# Fitting a minibinder to the helical face of an ANTAR domain-containing protein

A protein surface that mixes hydrocarbon with charge poses a chemical problem: a binder must cover the nonpolar groups without leaving the charged ones cut off from water and short of partners. The target here, an ANTAR domain-containing protein from a Dehalococcoidia bacterium, has helices that place alanine, valine, methionine and leucine beside glutamate and arginine.

Target sequence: MKGNTEPRTTETGRLMTTDDLLQALNQVTSTADARALLSRAMRVTGARQHRQLQLSELVQMCEALAVEGGAIQKVAEEIAMSALRD

Starting minibinder: MSREEKEREVERARRELSEAVVEALEHFLENPGSKDLSFRDKVIEAEAEFKAAIQKARPGDEEARKAVAKADFPVNVVVKLYEEQQEKLERAAQ

Computed backbone of the complex, before any changes:
Amino acid sequence: MKGNTEPRTTETGRLMTTDDLLQALNQVTSTADARALLSRAMRVTGARQHRQLQLSELVQMCEALAVEGGAIQKVAEEIAMSALRD
Amino acid sequence: MSREEKEREVERARRELSEAVVEALEHFLENPGSKDLSFRDKVIEAEAEFKAAIQKARPGDEEARKAVAKADFPVNVVVKLYEEQQEKLERAAQ
């Protein structure tokens, strides 16, 4: 039995950062695409790089990302669900 | 129906959708383990009314399409949260 399921940062009370979002996006697209999508989302929402995102900021970031559709939308929805579940 | 009346209907439907989403999210967070899906259903109905109102007021409009896509996000999140929890509750009961 493997104990290698690492919790996402939101389970320990630590808020996600834009770097956490980048890592999640990188699971479904290239690092270059993920950086571009994240940069656009930060411009739209006003979120700042490397800072912990308040819940509302995180949800706004996910909303901006979800407009891309497809796998990006699914990742953004899952992140928002996880944050709101907690 | 005049353009003004159609736009007032869009604004009313947008407000009702926003309120339904907030109410559903608040209920979800405050009532873990609830099997009550009526708040999810209200969100689904309010979104359908909003989409219908936008289609009547602005058929084929690109800005209307973007507004619908933007509204889809919170609805999808809330609906999926309720459905995920219902599935967990059903598994726990087996």
């Amino acid at each position: 039995m493997k104990g290698n399921t690492e919790p996402r940062t939101t389970e320990t009370g630590r808020l996600m950062t834009t770097d956490d979002l980048l890592q999640a996006l990188n699971q479904v697209t290239s690092t270059a695409d993920a950086r571009a999508l994240l940069s656009r989302a930060m411009r739209v929402t006003g979120a700042r790089q490397h800072r912990q995102l308040q819940l509302s900021e995180l949800v706004q970031m996910c909303e901006a990302l979800a407009v891309e559709g497809g796998a990006i939308q699914k990742v953004a929805e899952e992140i928002a669900m996880s944050a709101l579940r907690d | 129906m005049s353009r003004e009346e159609k736009e007032r209907e869009v604004e009313r439907a947008r407000r009702e959708l926003s309120e339904a989403v907030v109410e559903a999210l608040e209920h979800f967070l405050e009532n873990p383990g609830s099997k009550d899906l009526s708040f999810r259903d209200k969100v689904i109905e309010a979104e359908a009314e909003f989409k219908a109102a936008i289609q009547k007021a602005r058929p084929g409009d690109e800005e209307a399409r973007k507004a619908v896509a933007k509204a889809d996000f919170p609805v999808n999140v809330v609906v999926k949260l309720y459905e995920e929890q219902q599935e967990k509750l059903e598994r726990a009961a087996q």

All structures and outcomes are computed rather than measured, with each effect inferred by comparing predicted interfaces. Every variant is made from the best design so far, called the baseline, and judged against it. Edits always refer to the binder.

## The contact face of helix 3

Variant 1 carries p.Lys70His/p.Lys80Gly, both in helix 3, and the modelled interaction gets stronger. Binder Lys70 lay against target Glu63, whereas His70 rests on target Val67. Binder Lys80 formed a salt bridge with target Glu77 and covered target Met81. Glycine gives up the bridge and only grazes the methionine, which binder Glu84 now contacts. The salt bridge is evidently dispensable here, although neither edit can be credited alone. Both enter the baseline.

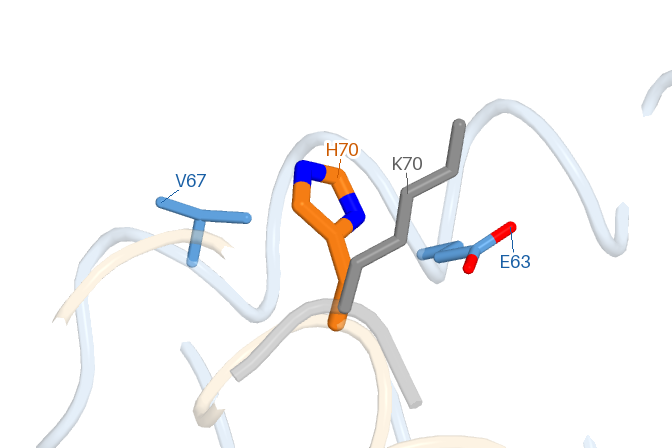
The p.Lys70His edit, with the old side chain in gray, the new one in orange, and target Glu63 and Val67 in blue. Each close-up shows one of several predicted models, with close polar atoms joined by dashes; some don't hold up in repeat predictions, and the text doesn't count them.

Variant 2, p.His70Ile/p.Phe73Tyr/p.Lys88Pro, is strongly disfavored by the calculation. In the baseline, binder Phe73 sits among target Cys62, Glu63, Ala66, Glu77 and Ala80; the variant cannot be placed reliably at all. Tyrosine adds a hydroxyl that may be costly to bury, isoleucine replaces the ring beside target Val67, and proline may disturb the end of helix 3. Any of these could contribute.

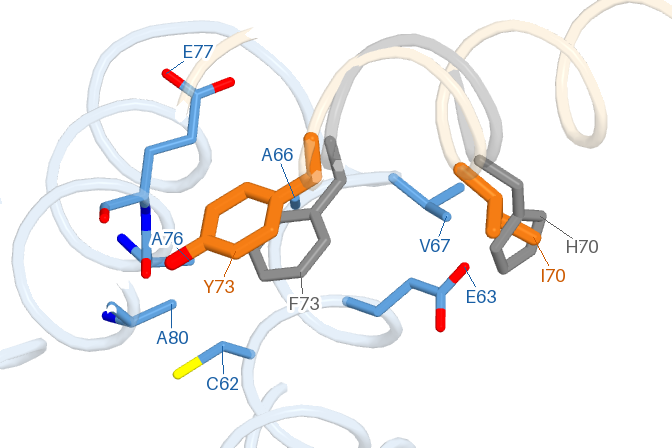
The p.Phe73Tyr/p.His70Ile edits, superimposed on the earlier pose, near target Cys62, Glu63, Ala66, Val67 and Glu77.

With p.Phe73Leu alone, variant 3 is far less likely to bind, by the model. No dependable arrangement of the complex remains. Leucine is hydrophobic too, so the patch around target Ala66 and Ala80 probably needs the reach and flat shape of the phenyl ring.

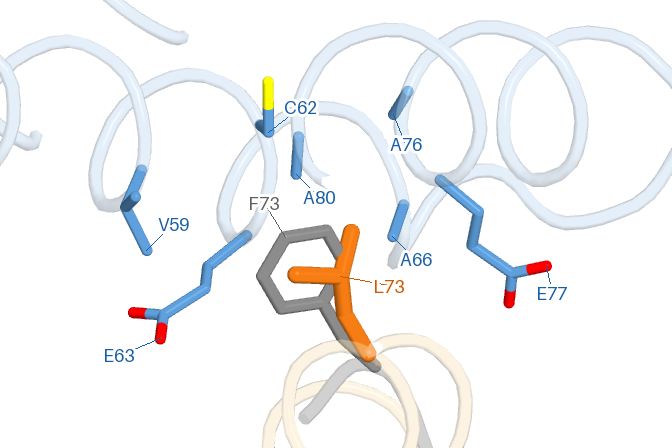
The p.Phe73Leu edit among target Val59, Cys62, Glu63, Ala66, Ala76, Glu77 and Ala80.

Variant 4 introduces p.Lys66Val earlier in helix 3, and the modelled interaction becomes much stronger. Neither side chain has a persistent contact with the target, so direct contacts do not explain the gain. One possibility is that a compact, uncharged residue better suits the neighborhood of target Val67. Binder Val66 is carried forward.

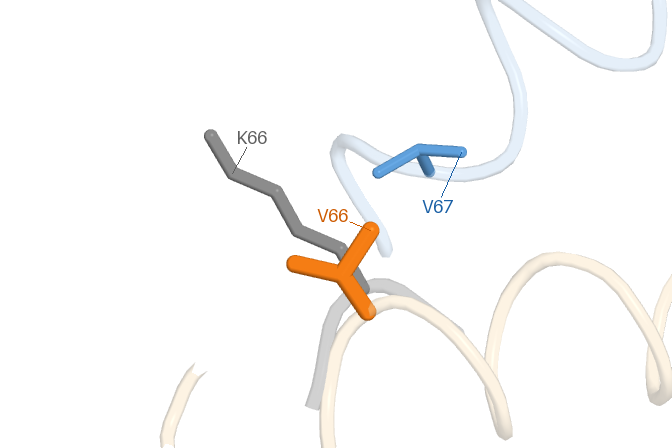
The p.Lys66Val edit, shown with target Val67.

Variant 5 combines p.Ala69His/p.Lys88Phe, and the calculation disfavors it heavily. Binder Ala69 fitted against target Val67, but the larger histidine only brushes target Ala66, Val67, Gly69 and Gln73. Neighboring binder His70 also loses the hydrogen bond and packing it has with target Glu63 in the current baseline. Binder position 88 makes no lasting contact before or after, which suggests crowding at position 69 without proving it.

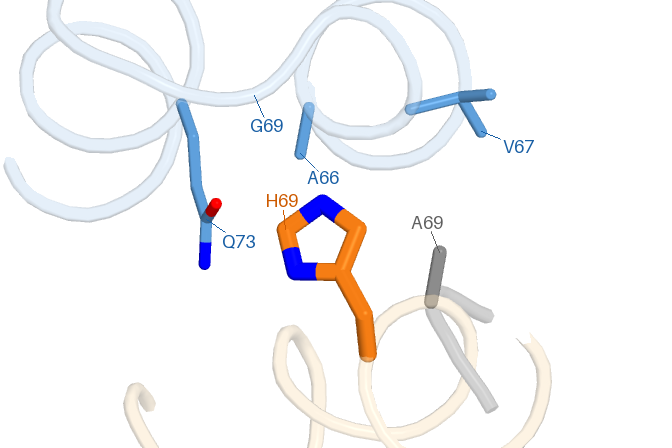
The p.Ala69His edit beside target Ala66, Val67, Gly69 and Gln73.

In variant 6, p.Val77Phe weakens the modelled interaction. Binder Val77, in the middle of the contact face, nestled against target Glu77, Ala80 and Met81. Phenylalanine instead meets target Val44, Glu63, Ala64 and Val67, with the binder docked differently. The ring is probably too large for the space that valine occupies.

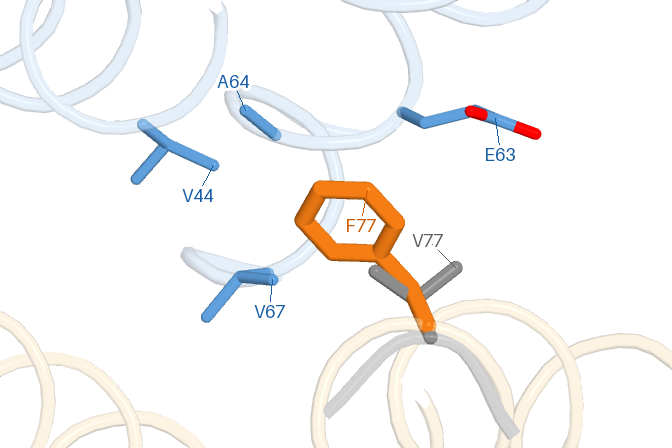
The p.Val77Phe edit, with the old binder superimposed on the new pose, near target Val44, Glu63, Ala64 and Val67.

The edits p.Phe73Leu/p.Glu84Tyr make variant 7 much less likely to bind, by the model. Binder Glu84 lay against target Met81 and formed a salt bridge with target Arg85, despite the nearby negative charge of target Glu78. Tyrosine cannot supply that bridge, and the complex becomes uncertain. Since p.Phe73Leu already does comparable damage alone, this says little about the tyrosine.

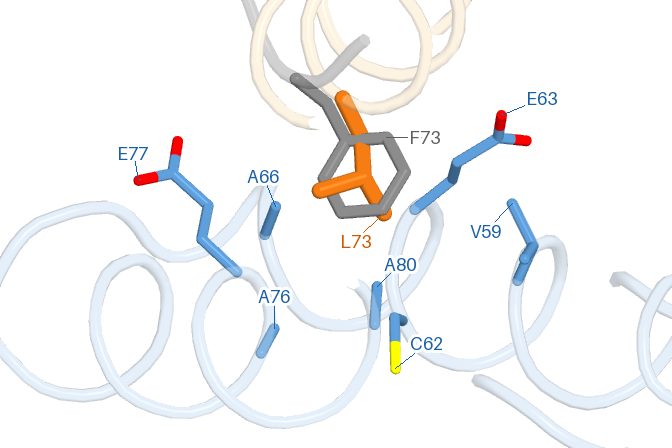
The p.Phe73Leu edit, with target residues including Cys62, Ala66, Glu77 and Ala80.

Variant 8, p.Asn76His/p.Leu81Phe, is disfavored by the calculation. Histidine preserves the hydrogen bond and packing that binder Asn76 made with target Glu77. Further along helix 3, Leu81 contacted target Met81, and phenylalanine also reaches target Leu84 and Arg85. Binder Arg65 gains a hydrogen bond to the backbone of target Val67, but binder Val77 loses contact with target Glu77. The added contacts may come at the expense of the central fit.

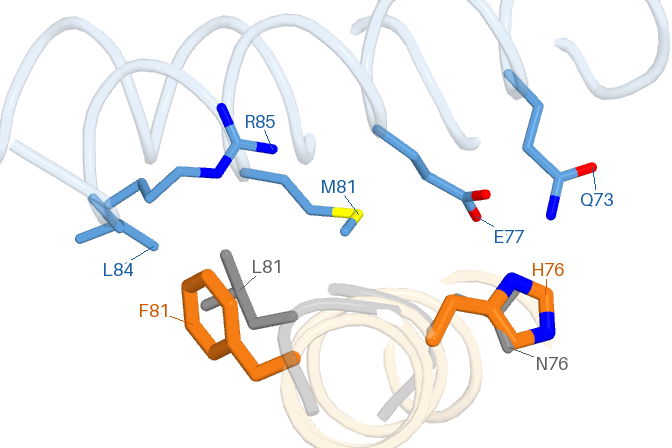
The p.Leu81Phe/p.Asn76His edits with target Gln73, Glu77, Met81, Leu84 and Arg85.

## The flanks at target Glu63 and Leu84

Variant 9 pairs edits in helices 1 and 3, p.Leu29Met/p.His70Lys, and the modelled interaction gets far weaker. Methionine, like leucine, only skims target Leu84. Lysine keeps the contact with target Val67 but loses histidine's hydrogen bond and packing with target Glu63, while binder Ala69 comes away from target Val67. Position 70 thus seems the likelier cause. Placing a positive charge near a glutamate does not guarantee a salt bridge.

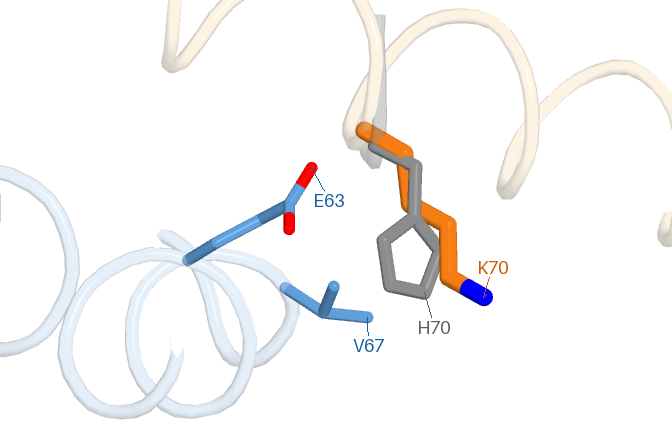
The p.His70Lys edit beside target Glu63 and Val67.

Variant 10, p.Leu25Met in helix 1, leaves the modelled interaction essentially unchanged. Flexible methionine settles against target Leu84, which binder Leu25 scarcely reached. The closer contact brings no clear benefit, and the baseline keeps leucine.

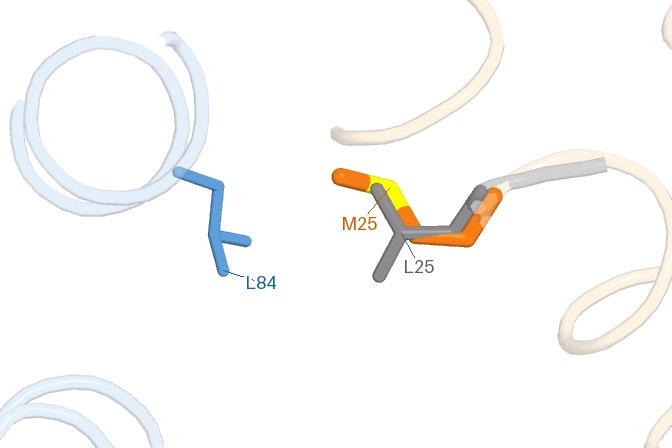
The p.Leu25Met edit beside target Leu84.

## The central patch and the surroundings of target Met81

For variant 11, p.Phe73Ile/p.Glu84Ala, the model makes binding far less likely. It finds no convincing placement for the binder. Branched isoleucine cannot reproduce the ring's broad surface, and alanine cannot pair with target Arg85. The result agrees with a need for binder Phe73, although the two losses are not separated.

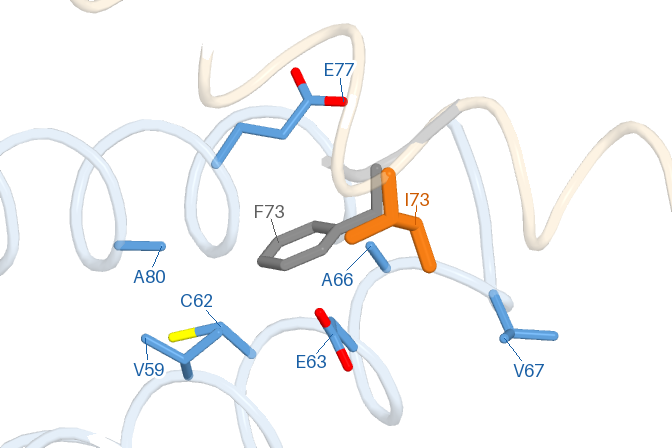
The p.Phe73Ile edit among target Val59, Cys62, Glu63, Ala66, Val67, Glu77 and Ala80.

Variant 12 carries p.Gly80Ile and is strongly disfavored by the calculation. Binder Gly80 made only glancing contact with target Met81, and with isoleucine the docking becomes unreliable. The starting design accommodated lysine here, so size alone is an incomplete explanation. A flexible chain may bend aside where one branched close to the backbone cannot.

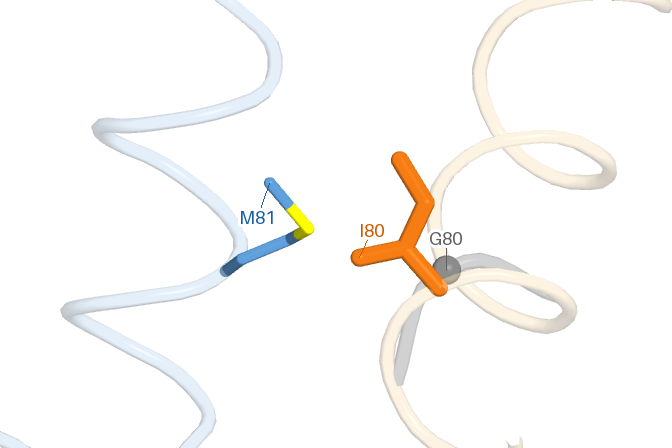
The p.Gly80Ile edit beside target Met81.

With p.Leu81Tyr, variant 13 has a much weaker modelled interaction. Binder Leu81 offered a nonpolar partner to target Met81, whereas the variant has no well-defined position on the target. Together with variant 8, this suggests that aromatic bulk fits poorly here, and the hydroxyl may add a cost of burial.

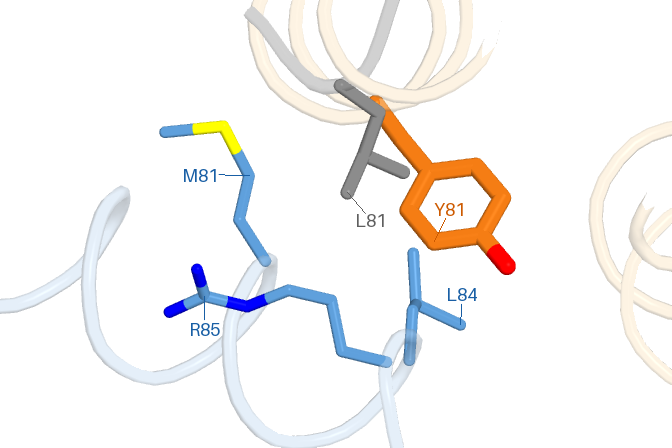
The p.Leu81Tyr edit with target Met81, Leu84 and Arg85.

Variant 14, p.Ala69Trp/p.Gly80Phe, is far less likely to bind, by the model. Small residues facing target Val67 and Met81 both become large rings, and no trustworthy complex emerges. Either ring could hold helix 3 away from the target.

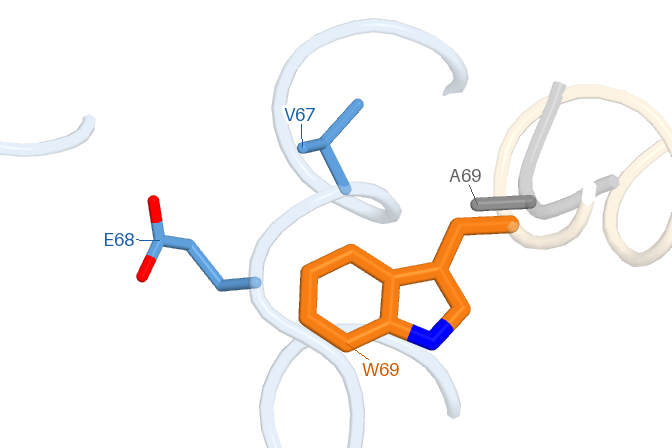
The p.Ala69Trp edit beside target Val67 and Glu68.

In variant 15, p.Val77Thr sharply weakens the modelled interaction. Threonine is nearly the shape of valine, with a hydroxyl replacing a methyl, yet the binder's placement becomes uncertain. The spot beside target Ala80 and Met81 probably strips that hydroxyl of water without offering a good partner. Read with variant 6, this points to a need for both modest size and nonpolar character.

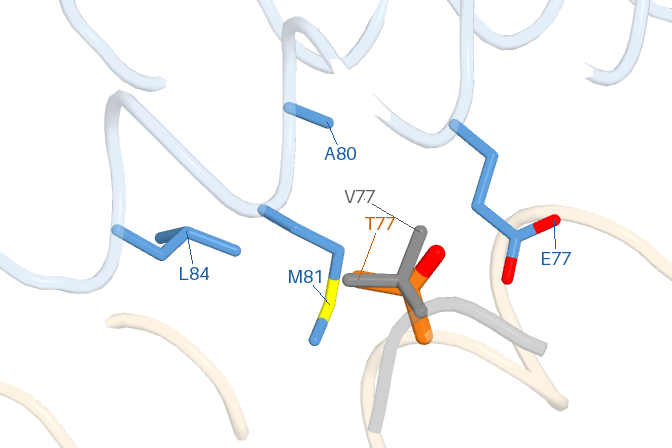
The p.Val77Thr edit with target Glu77, Ala80, Met81 and Leu84.

Variant 16 contains p.Leu29Asn/p.Phe73Tyr, which the calculation strongly disfavors. Again the binder cannot be positioned with confidence. Binder Leu29 had only marginal contact with target Leu84, while Phe73 was central, so suspicion falls on the added hydroxyl. Tyrosine is never tested alone there, however, and asparagine could also destabilize helix 1.

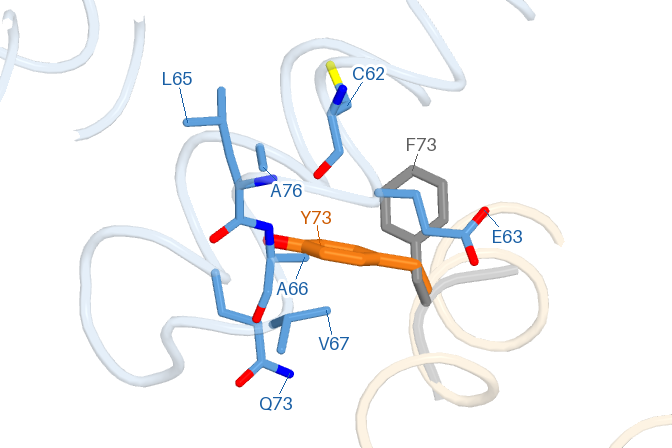
The p.Phe73Tyr edit, superimposed on the earlier pose, near target Cys62, Glu63, Leu65, Ala66 and Ala76.

Variant 17, p.Glu84Ile/p.Lys88Arg, gives a far weaker modelled interaction. Isoleucine still touches target Arg85, but the salt bridge and the contact with target Met81 are gone. Binder Lys88 had no regular partner, and its replacement puts a positive charge near that same target arginine. Lost attraction and added repulsion plausibly act together.

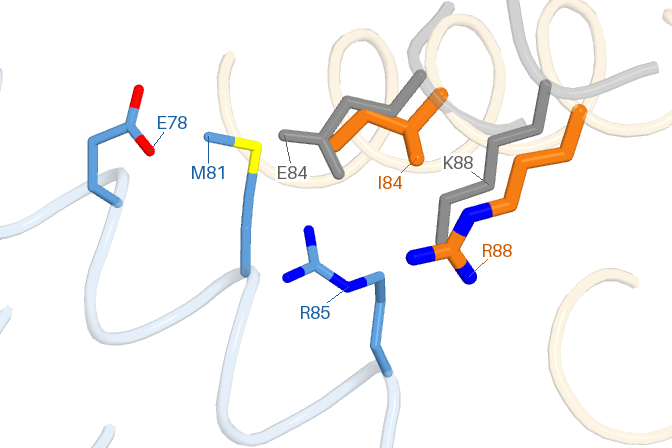
The p.Glu84Ile/p.Lys88Arg edits with target Glu78, Met81 and Arg85.

## Positions around the contact face

Variant 18 brings p.Val22Asp/p.Glu83Asn, in helices 1 and 3, and is favored by the calculation. Neither position contacts the target consistently before or after, so the contacts leave this result unexplained. Both edits pass into the baseline.

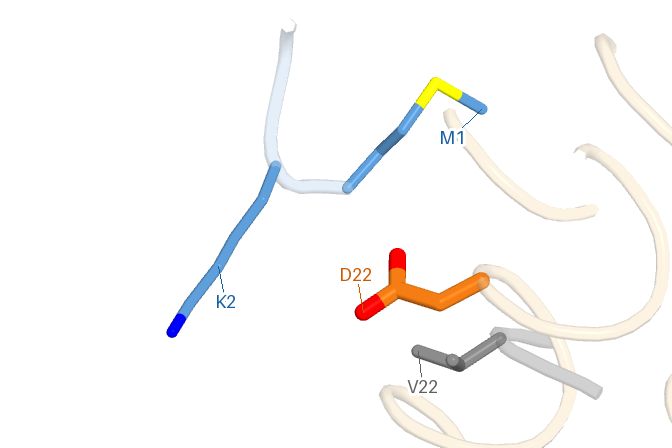
The p.Val22Asp edit, shown with target Met1 and Lys2.

Variant 19, p.Leu29Arg/p.Ala46Lys/p.Pro74Asn, is more likely to bind, by the model. Binder Pro74 had no stable target contact, whereas Asn74 hydrogen-bonds to target Glu63; removing proline may also make helix 3 more regular. Binder Arg29 gives up the faint contact with target Leu84, and position 46 in helix 2 stays out of the interface.

Elsewhere, binder Val66 now meets target Val67, and binder Phe73 reaches target Ala76. In exchange, binder His70 loses its hydrogen bond to target Glu63 and its contact with target Val67, and binder Val77 leaves target Ala80. Asn74 is a plausible source of the gain, but it is not tested alone. All three edits are kept.

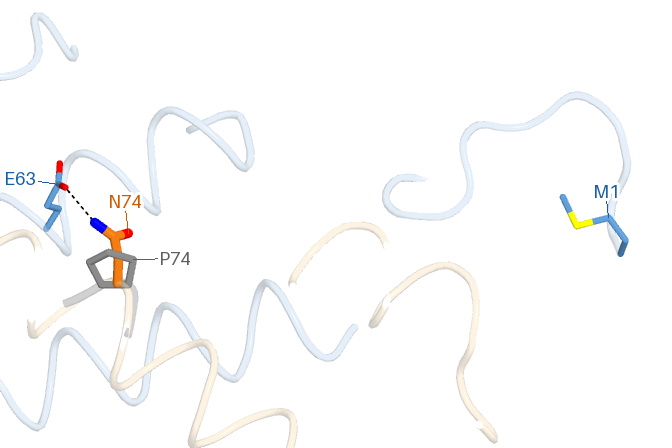
The p.Pro74Asn edit with target Met1 and Glu63.

## The interface as a whole

Variant 19 is the best design overall, with a confidently predicted interface and a modelled interaction far stronger than at the start. It carries p.Val22Asp/p.Leu29Arg/p.Ala46Lys/p.Lys66Val/p.Lys70His/p.Pro74Asn/p.Lys80Gly/p.Glu83Asn.

Final sequence: MSREEKEREVERARRELSEAVDEALEHFRENPGSKDLSFRDKVIEKEAEFKAAIQKARPGDEEARVAVAHADFNVNVVVGLYNEQQEKLERAAQ

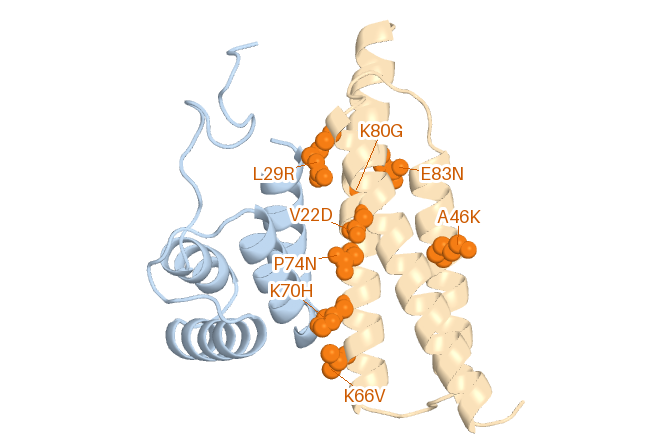
The final complex, with the target in pale blue, the binder in pale orange, and side chains that differ from the start as orange spheres.

The predictions favor a binder whose helix 3 presents a closely fitted nonpolar strip. Phe73 anchors it, laying an unsubstituted ring against target Val59, Cys62, Glu63, Ala66, Ala76, Glu77 and Ala80. On one side, compact binder Val66 and Ala69 cover target Val67. On the other, aliphatic binder Val77 and Leu81 meet target Met81, with Gly80 apparently leaving it room.

Along the edges, the favored design supplies partners for the target's charges: His70 and Asn74 for target Glu63, Asn76 for target Glu77, and an acidic Glu84 for target Arg85. Evidence for these comes from contacts and combined edits, so their individual worth is less certain.

Single edits argue against leucine at binder position 73, a polar or aromatic residue at 77, branched bulk at 80 and tyrosine at 81. Combined edits also caution against other replacements for Phe73, large residues at 69, and removing the acid at 84 while placing arginine at 88. Across this site, the predictions favor matching side-chain shape and polarity over adding bulk.